# Side-chain swaps in a nanobody against a Desulfosarcina protein

A glutamate on a strand of the target, a cyclic nucleotide-binding domain-containing protein from Desulfosarcina, offered a charged hydrogen-bonding partner beside a patch of hydrophobic side chains. The binder modelled at this site was a 123-residue nanobody. All structures and outcomes described here came from computation, and none was measured.

Target sequence: MKEKAEGWEIHITEMDLFTGLDLNVMGEIADNACEEASYPGGTLIFNEGDTATALFILVHGTVELKIGGEKTVYRLNGQSDIFGWSSLVENGTYTATAVAASDIQAIKIDARKMNRVFNGHPAFGLTVYRRLSAVFNKRLSSIYHRFLSV

Starting nanobody: QVQLVESGGGLVQAGGSLRLSCAASESSFMFYAIGWFRQAPGPEREFVATISFLGKRTYYRNSVKGRFTISRDNAKNTVYLQMNNMKPEDTAVYYCAATRINRLTRPEDYDYWGQGTQVTVSS

Folding the sequences together gives this model.
Amino acid sequence: MKEKAEGWEIHITEMDLFTGLDLNVMGEIADNACEEASYPGGTLIFNEGDTATALFILVHGTVELKIGGEKTVYRLNGQSDIFGWSSLVENGTYTATAVAASDIQAIKIDARKMNRVFNGHPAFGLTVYRRLSAVFNKRLSSIYHRFLSV
Amino acid sequence: QVQLVESGGGLVQAGGSLRLSCAASESSFMFYAIGWFRQAPGPEREFVATISFLGKRTYYRNSVKGRFTISRDNAKNTVYLQMNNMKPEDTAVYYCAATRINRLTRPEDYDYWGQGTQVTVSS
């Protein structure tokens, strides 16, 4: 098993997704799909295999992503890193367990509500999903290159 | 990096109103809690009000509660401080400041600061 999985060198932040996009639509997302979330250190945020209903922007603190209940495959350290991406996949489940490794503050985004905003602003939504696709393509390519070098 | 610019300061008669604005150009601005602080003659910056990231919660210094209202317009990347029924003791340089953590009231907890705008309340 690889020690560093899922494109560990390629982070995505809220800036990667939303830079230069319409602030009115950003305001609609903030108003209609987002809420503040705070978790004390040690809190389970979501479990691997759970139905994925939200994604998170990590504002402050550290989150660990674990597979198999034991192995930390990734650590996120604040500064608007995004986790919980499976919530944007149709019928998605979380592919890792997320644990607060410190006290954290995050923005929790309800995926269904955000997609409802996108339905009213399809060009905005298309841009966001194209940016996401580009990040996942880079992660996949990075994994293939690392796999072939072993 | 957040760059903050205050505006709306000036001279106002006691009992009057002013509205301060704190603007940023970065789309990430809505992900910061924003505080207003003021500094009268003397060394300390005094907490006035703060608004959570996303704008869903507000907190006020007791002496301004009911007179001042903090709000934000995420579509304009702007936070406002509406100051009503102003008193001579409200005279100060007003600063906006940004932090990643909601509900903080101490100046040392804020990471980014504007340059300030003078507010003067005359009798």
């Amino acid at each position: 098993m690889k020690e560093k999985a899922e494109g560990w060198e390629i982070h995505i932040t809220e800036m990667d997704l939303f830079t230069g996009l319409d602030l009115n639509v950003m305001g609609e997302i903030a108003d209609n799909a987002c809420e503040e979330a705070s978790y004390p250190g040690g809190t389970l945020i979501f479990n691997e295999g759970d139905t994925a209903t939200a994604l998170f922007i990590l504002v402050h603190g550290t989150v660990e992503l674990k597979i198999g209940g034991e192995k930390t495959v990734y650590r996120l350290n604040g500064q608007s890193d995004i986790f919980g991406w499976s919530s944007l996949v149709e019928n998605g489940t979380y592919t890792a367990t997320a644990v607060a490794a410190s006290d954290i503050q995050a923005i929790k985004i309800d995926a269904r509500k955000m997609n409802r905003v996108f339905n009213g602003h399809p060009a905005f939504g298309l841009t966001v999903y194209r940016r996401l696709s580009a990040v996942f393509n880079k992660r996949l390519s990075s994994i293939y290159h690392r796999f072939l070098s072993v | 990096q957040v760059q903050l610019v205050e505006s709306g300061g000036g001279l106002v008669q006691a009992g009057g109103s002013l509205r301060l604005s704190c603007a940023a150009s970065e789309s990430s601005f809505m992900f910061y809690a924003i505080g207003w602080f003021r500094q009268a003659p003397g060394p300390e910056r005094e907490f006035v009000a703060t608004i959570s990231f996303l704008g869903k919660r507000t907190y006020y210094r007791n002496s301004v509660k009911g007179r001042f209202t903090i709000s934000r317009d995420n579509a304009k990347n702007t936070v406002y401080l509406q100051m009503n029924n102003m008193k001579p003791e409200d005279t100060a340089v007003y600063y906006c400041a940004a932090t990643r953590i909601n509900r903080l009231t101490r100046p040392e907890d804020y990471d980014y600061w504007g340059q300030g705008t003078q507010v003067t309340v005359s009798s």

Residues were numbered sequentially along each chain, without an antibody numbering scheme. The glutamate, target E36, initially accepted hydrogen bonds from binder S52 in CDR2 and N102 in CDR3. CDR1 lay against the target's helical residues E14, M26 and A30, while CDR3 also reached target V59, H60 and S80. Each variant was built from, and compared with, the best design up to that point, called the working design.

## 1. F53I + I101S

In the model, F53I + I101S left the binder about as sticky toward the target as before. In CDR2, F53 had rested against target E36 and I107, whereas isoleucine met V59 and I107. In CDR3, serine only grazed target H60, which I101 had leaned on. Binder L54 lost target I107, and binder N102 lost its hydrogen bonds to target E36 and Q105. The rearrangement appeared tolerable, but neither swap was kept.

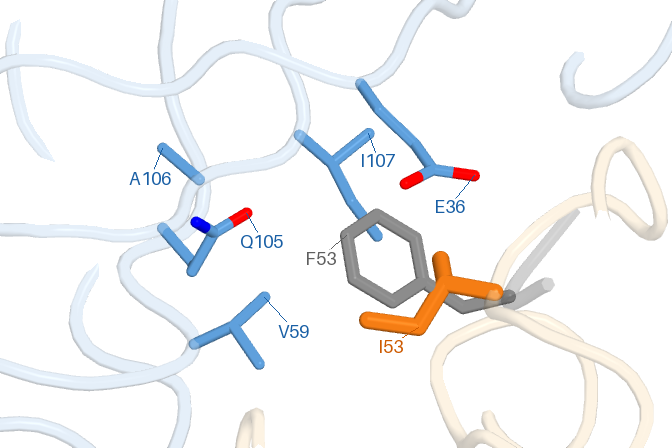
F53I is shown with the old side chain in gray, the new one in orange, and target E36, V59, Q105 and I107 in blue. Dashes in these pictures mark polar contacts in a single prediction; the description keeps to bonds found in a majority of the models.

## 2. S28Y

The affinity of the S28Y variant was estimated to be close to that of the working design. This CDR1 serine had touched target E14, and tyrosine kept that contact while extending to M15. The position seemed to have room for a ring without profiting from it, and the serine stayed.

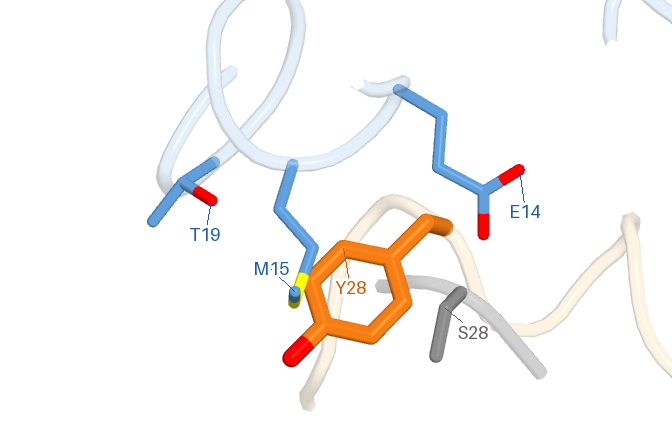
S28Y is shown beside target E14, M15 and T19.

## 3. M30F + R100W

M30F + R100W was predicted to impair binding. In CDR1, phenylalanine kept methionine's contact with target M26 but exchanged A30 for G27. In CDR3, tryptophan lay against target V59, Q79 and S80, with a hydrogen bond to Q79 replacing arginine's to S80. Binder L54 lost target I107, and gains elsewhere, including a salt bridge from binder R57 to target E36, did not compensate. The cost could not be assigned to either swap, and both were dropped.

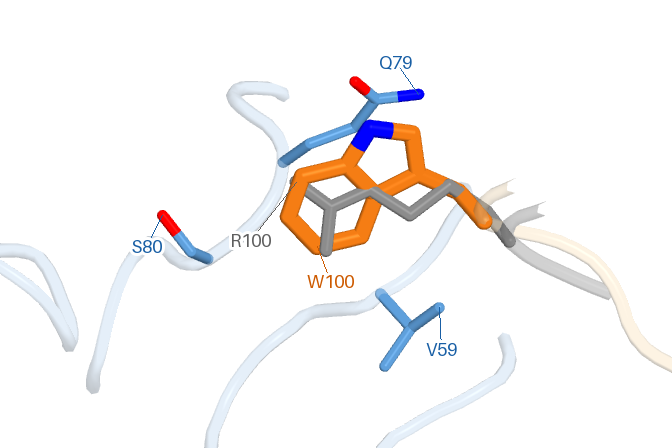
R100W is shown with target V59, Q79 and S80.

## 4. F53K

Engineered into the working design, F53K greatly loosened predicted binding and was discarded. The phenylalanine had contacted target E36 and I107, but the variant could not be placed reliably. Lysine might have been expected to suit the nearby glutamate. Since isoleucine had been tolerated here, the position more probably needed a nonpolar surface against target I107.

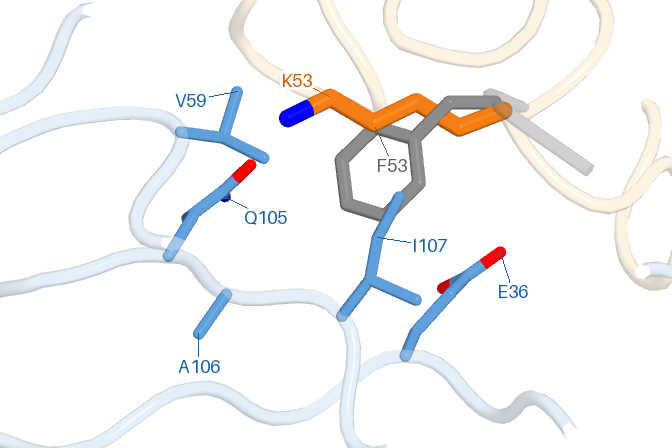
F53K is overlaid on the earlier design's pose, near target E36, V59, Q105 and I107.

## 5. S52R + L54N

As modelled, S52R + L54N rendered the binder less sticky toward the target. Binder S52 had hydrogen-bonded to target E36, and L54 had nestled among target A30, C34, E35 and I107. No dependable arrangement emerged for the variant. Arginine may have crowded the serine's site, or polar asparagine may have replaced leucine poorly. Neither was carried forward.

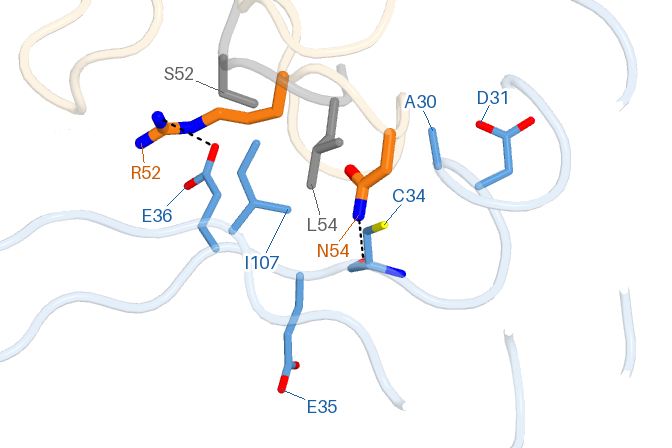
S52R + L54N is shown with target A30, C34, E35, E36 and I107.

## 6. R100L

The R100L variant's affinity was estimated to be far lower than that of the working design. Arginine had lain along target V59 and hydrogen-bonded to S80, while the leucine variant's placement was too uncertain to interpret. Leucine offered hydrocarbon but lacked arginine's reach and charged tip, which suggested that hydrophobic contact alone was insufficient. R100 was retained.

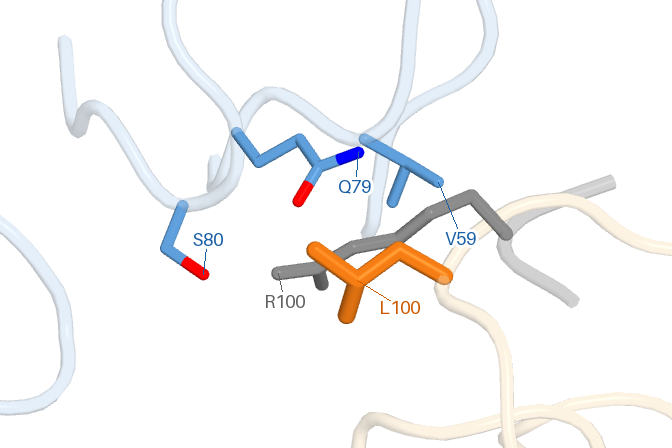
R100L is shown near target V59, Q79 and S80.

## 7. S27N + K56R

S27N + K56R improved computed binding, and the variant became the working design. In CDR2, lysine had hydrogen-bonded to the backbone of target C34. Arginine reached the backbones of both A30 and C34, rested against target E36, and bonded to it through its own main chain. Binder L54 also gained a backbone hydrogen bond to E36, while binder N102 lost its bond there.

Position 27 stayed peripheral, with serine skimming target F18, T19 and L23, and asparagine only L23. Arginine's branched guanidinium group, able to bridge carbonyl oxygens, offered a plausible explanation, although the swaps were not separated.

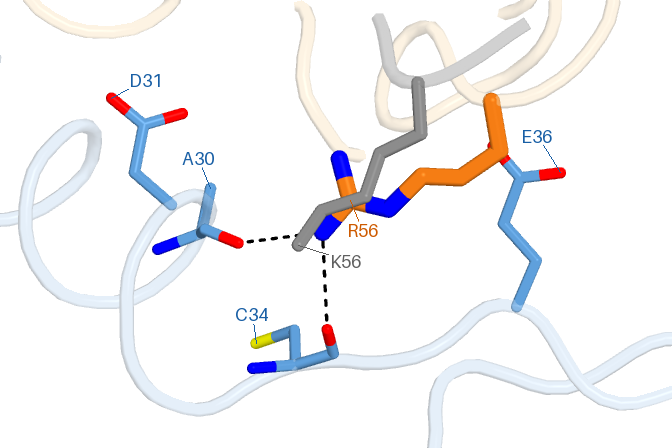
K56R is shown with target A30, D31, C34 and E36.

## 8. E26S + R56N

Introduced into the working design, E26S + R56N sharply weakened modelled binding. Binder position 26 had no persistent target contact with either side chain. Asparagine at 56 still touched target E36 but lost arginine's hydrogen bonds to A30, C34 and E36, and binder L54 lost target A30. The shorter side chain probably could not span the gap, though an indirect effect of E26S remained possible. The pair was rejected.

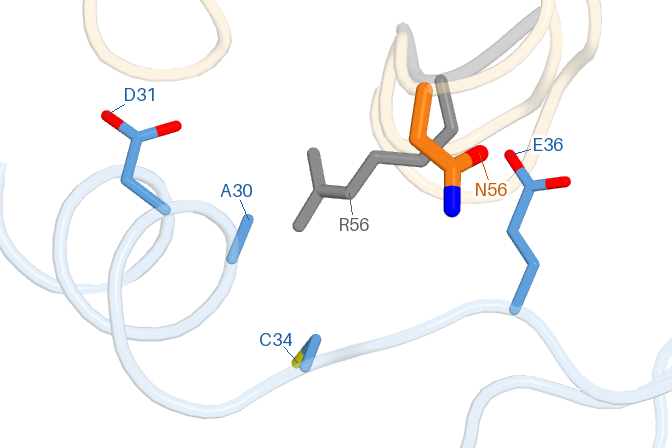
R56N is shown with target A30, D31, C34 and E36.

## 9. F31L

In the prediction, F31L made the binder stickier toward the target, and it joined the working design. The CDR1 phenylalanine had contacted target E14, M26, I57 and I107, of which leucine kept only E14. Binder S28 gained a hydrogen bond to target E14, and binder R100 to the backbone of target V59, while binder M30 and L54 drew away from target A30. The smaller side chain may have let the loops settle more favorably, even with less hydrophobic contact.

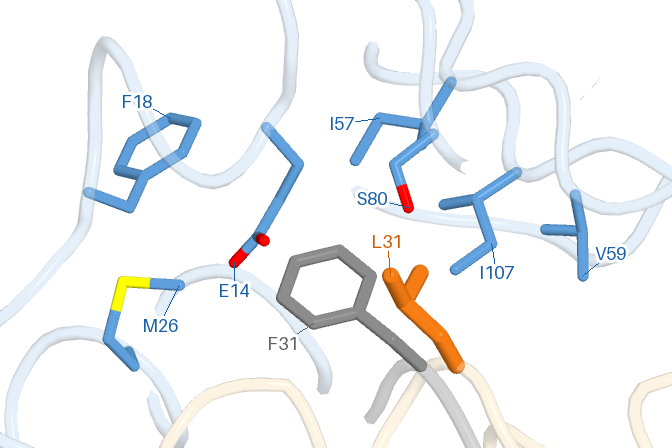
F31L is shown among target E14, F18, M26, I57 and I107.

## 10. S52G + L54F

Affinity for S52G + L54F was estimated to fall far below that of the working design, and the swaps were dropped. Binder S52 and L54 had both hydrogen-bonded to target E36, with the leucine also fitted against C34, E35 and I107. The new contacts could not be established. Glycine removed a hydroxyl and phenylalanine added rigid bulk, either of which could have unseated CDR2.

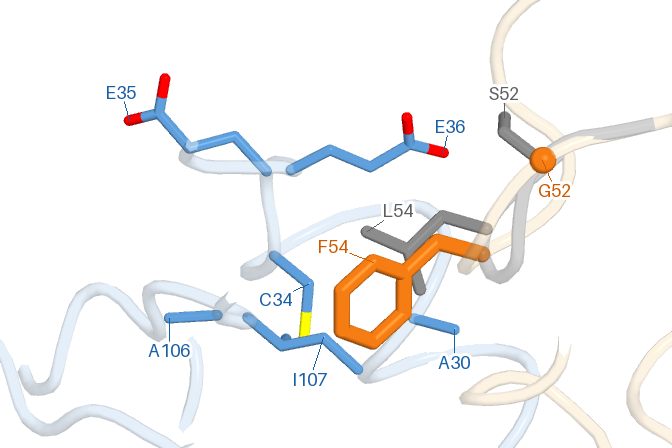
S52G + L54F is overlaid on the earlier design's pose, with target C34, E35, E36 and I107.

## 11. F29W

F29W was computed to impair binding and was not adopted. Neither aromatic residue at this CDR1 position held a lasting contact with the target. Elsewhere, binder L31 gained target I107 as F53 lost it, binder M30 met target M26, and binder R100 traded its hydrogen bond to the target V59 backbone for one to Q79. These indirect shifts did not clearly explain the result.

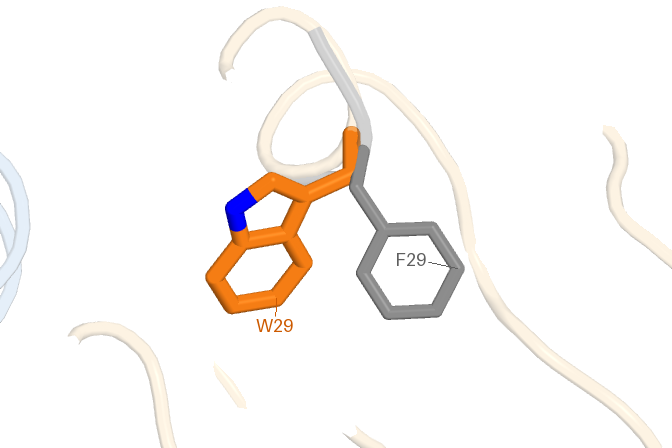
F29W is shown with no target residue close enough to be drawn.

## 12. N27L + R56K

Built into the working design, N27L + R56K loosened predicted binding. Leucine gave up asparagine's contact with target L23. Lysine stayed against target E36 but made none of arginine's hydrogen bonds, and binder S28 lost its bond to target E14. Positive charge alone thus seemed inadequate at 56, although N27L may have shared the cost. The working design was unchanged.

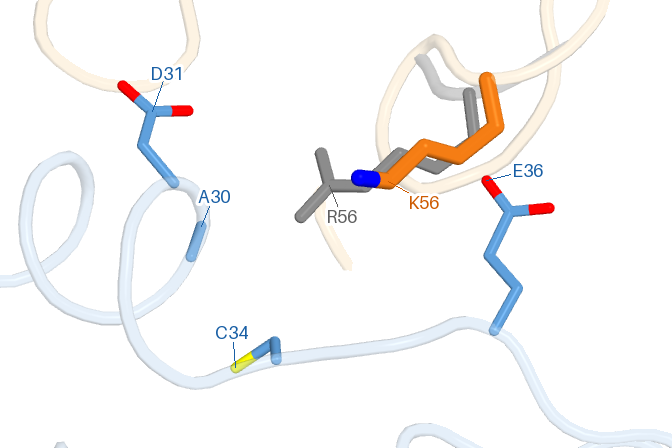
R56K is shown beside target A30, D31, C34 and E36.

## 13. M30V + R100Q

In the model, M30V + R100Q rendered the binder much less sticky, and neither swap was kept. Binder M30 had only brushed target M26, A30 and I107, and valine found no stable partner. Glutamine preserved contact with target V59 but lost arginine's hydrogen bonds to that residue's backbone and to S80. Together with R100L, this suggested that a shorter, neutral side chain served poorly at 100, whether polar or not.

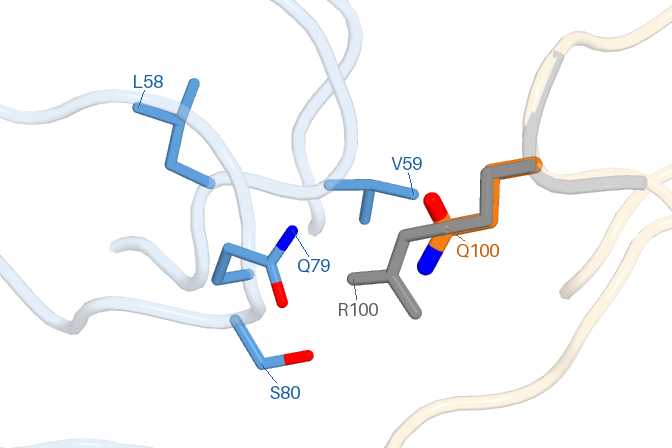
R100Q is shown with target L58, V59, Q79 and S80.

## 14. N27T + M30V

The N27T + M30V variant's affinity was estimated to be lower than that of the working design. Threonine lost asparagine's contact with target L23, while valine this time settled against target A30, which methionine had only skirted. Both replacements of N27 had lost L23 in variants that fared worse, hinting that the contact was useful, but neither was tested alone. The pair was set aside.

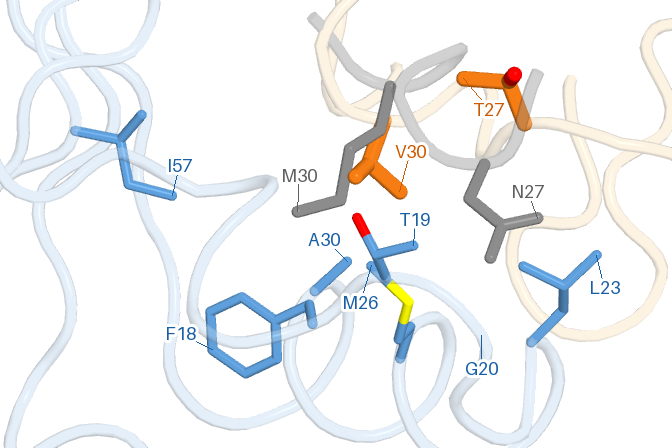
N27T + M30V is shown near target F18, L23, M26 and A30.

## 15. F29W + N102D

F29W + N102D was predicted to improve binding, and both swaps entered the working design. Where F29 had made no lasting contact, tryptophan now lay against target M26, I29 and C34 and hydrogen-bonded through its backbone to E14. In CDR3, N102 had been at the margin of target E36 and Q105. Aspartate made a backbone hydrogen bond to Q105 but put its negative charge near E36. Binder framework residue N74 also engaged target A30 and D31, while binder N27 lost target L23 and F53 lost target I107.

Since F29W alone had been unfavorable in the same background, N102D made the difference, perhaps by supporting a pose in which the indole reached the hydrophobic patch. The contacts did not reveal how, and N102D was not tested alone.

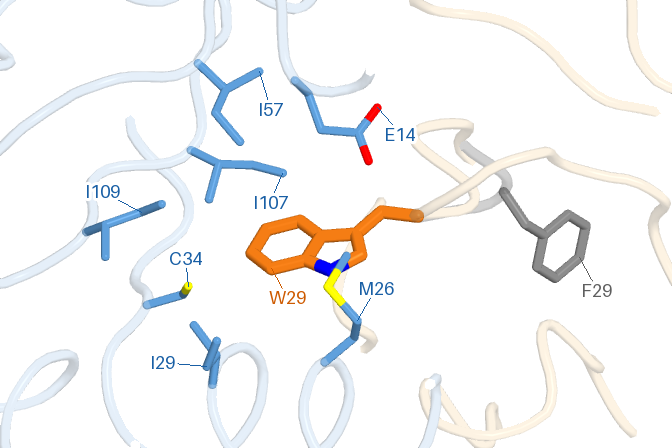
F29W is shown with the old binder laid onto the new pose, among target E14, M26, I29 and C34.

## 16. L54D + R56Y

Engineered into the working design, L54D + R56Y greatly loosened modelled binding and was rejected. Binder L54 had covered target C34, E35, E36 and I107, and R56 had hydrogen-bonded to target A30, C34 and E36. The variant gave no trustworthy structure of the complex. Aspartate may have been repelled by the target glutamates, and tyrosine was unlikely to reproduce arginine's bridging.

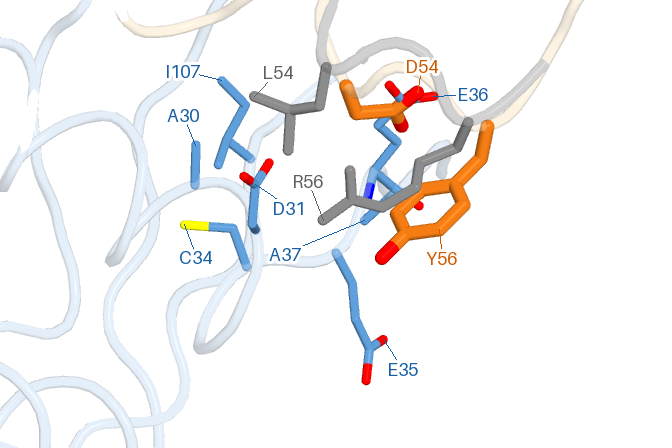
L54D + R56Y is overlaid on the earlier design's pose, with target A30, C34, E35, E36 and I107.

## The final design and the target's preferences

Variant 15 was the best design overall, carrying S27N + F29W + F31L + K56R + N102D. Its predicted binding was far better than that of the starting nanobody, and its interface was modelled with moderate confidence.

Final sequence: QVQLVESGGGLVQAGGSLRLSCAASENSWMLYAIGWFRQAPGPEREFVATISFLGRRTYYRNSVKGRFTISRDNAKNTVYLQMNNMKPEDTAVYYCAATRIDRLTRPEDYDYWGQGTQVTVSS

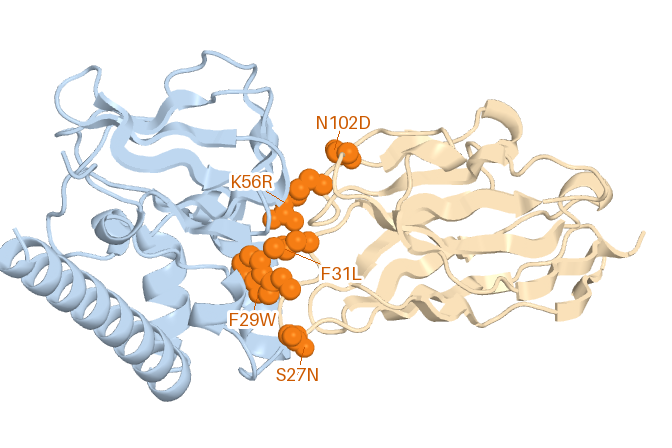
The final complex is shown with the target in pale blue, the binder in pale orange, and side chains that differ from the start as orange spheres.

The predictions favored a CDR2 gathered around target E36, which in the final model received hydrogen bonds from binder S52 and the backbones of L54, G55 and R56, along with a salt bridge from R57. The preferred binder side chains were a small hydroxyl at 52, a hydrophobic group at 53, leucine at 54, and arginine at 56 reaching the target backbone. In CDR3, arginine at 100 beside target V59 outperformed every variant that replaced it. In CDR1, leucine was favored over phenylalanine at 31, and tryptophan at 29 was favored against target M26, I29 and C34 only when accompanied by binder D102.

The predictions argued most directly against lysine at binder position 53, leucine at 100, and F29W alone. Variants that replaced S52, L54 or R56 also fared poorly, although that evidence came entirely from paired swaps.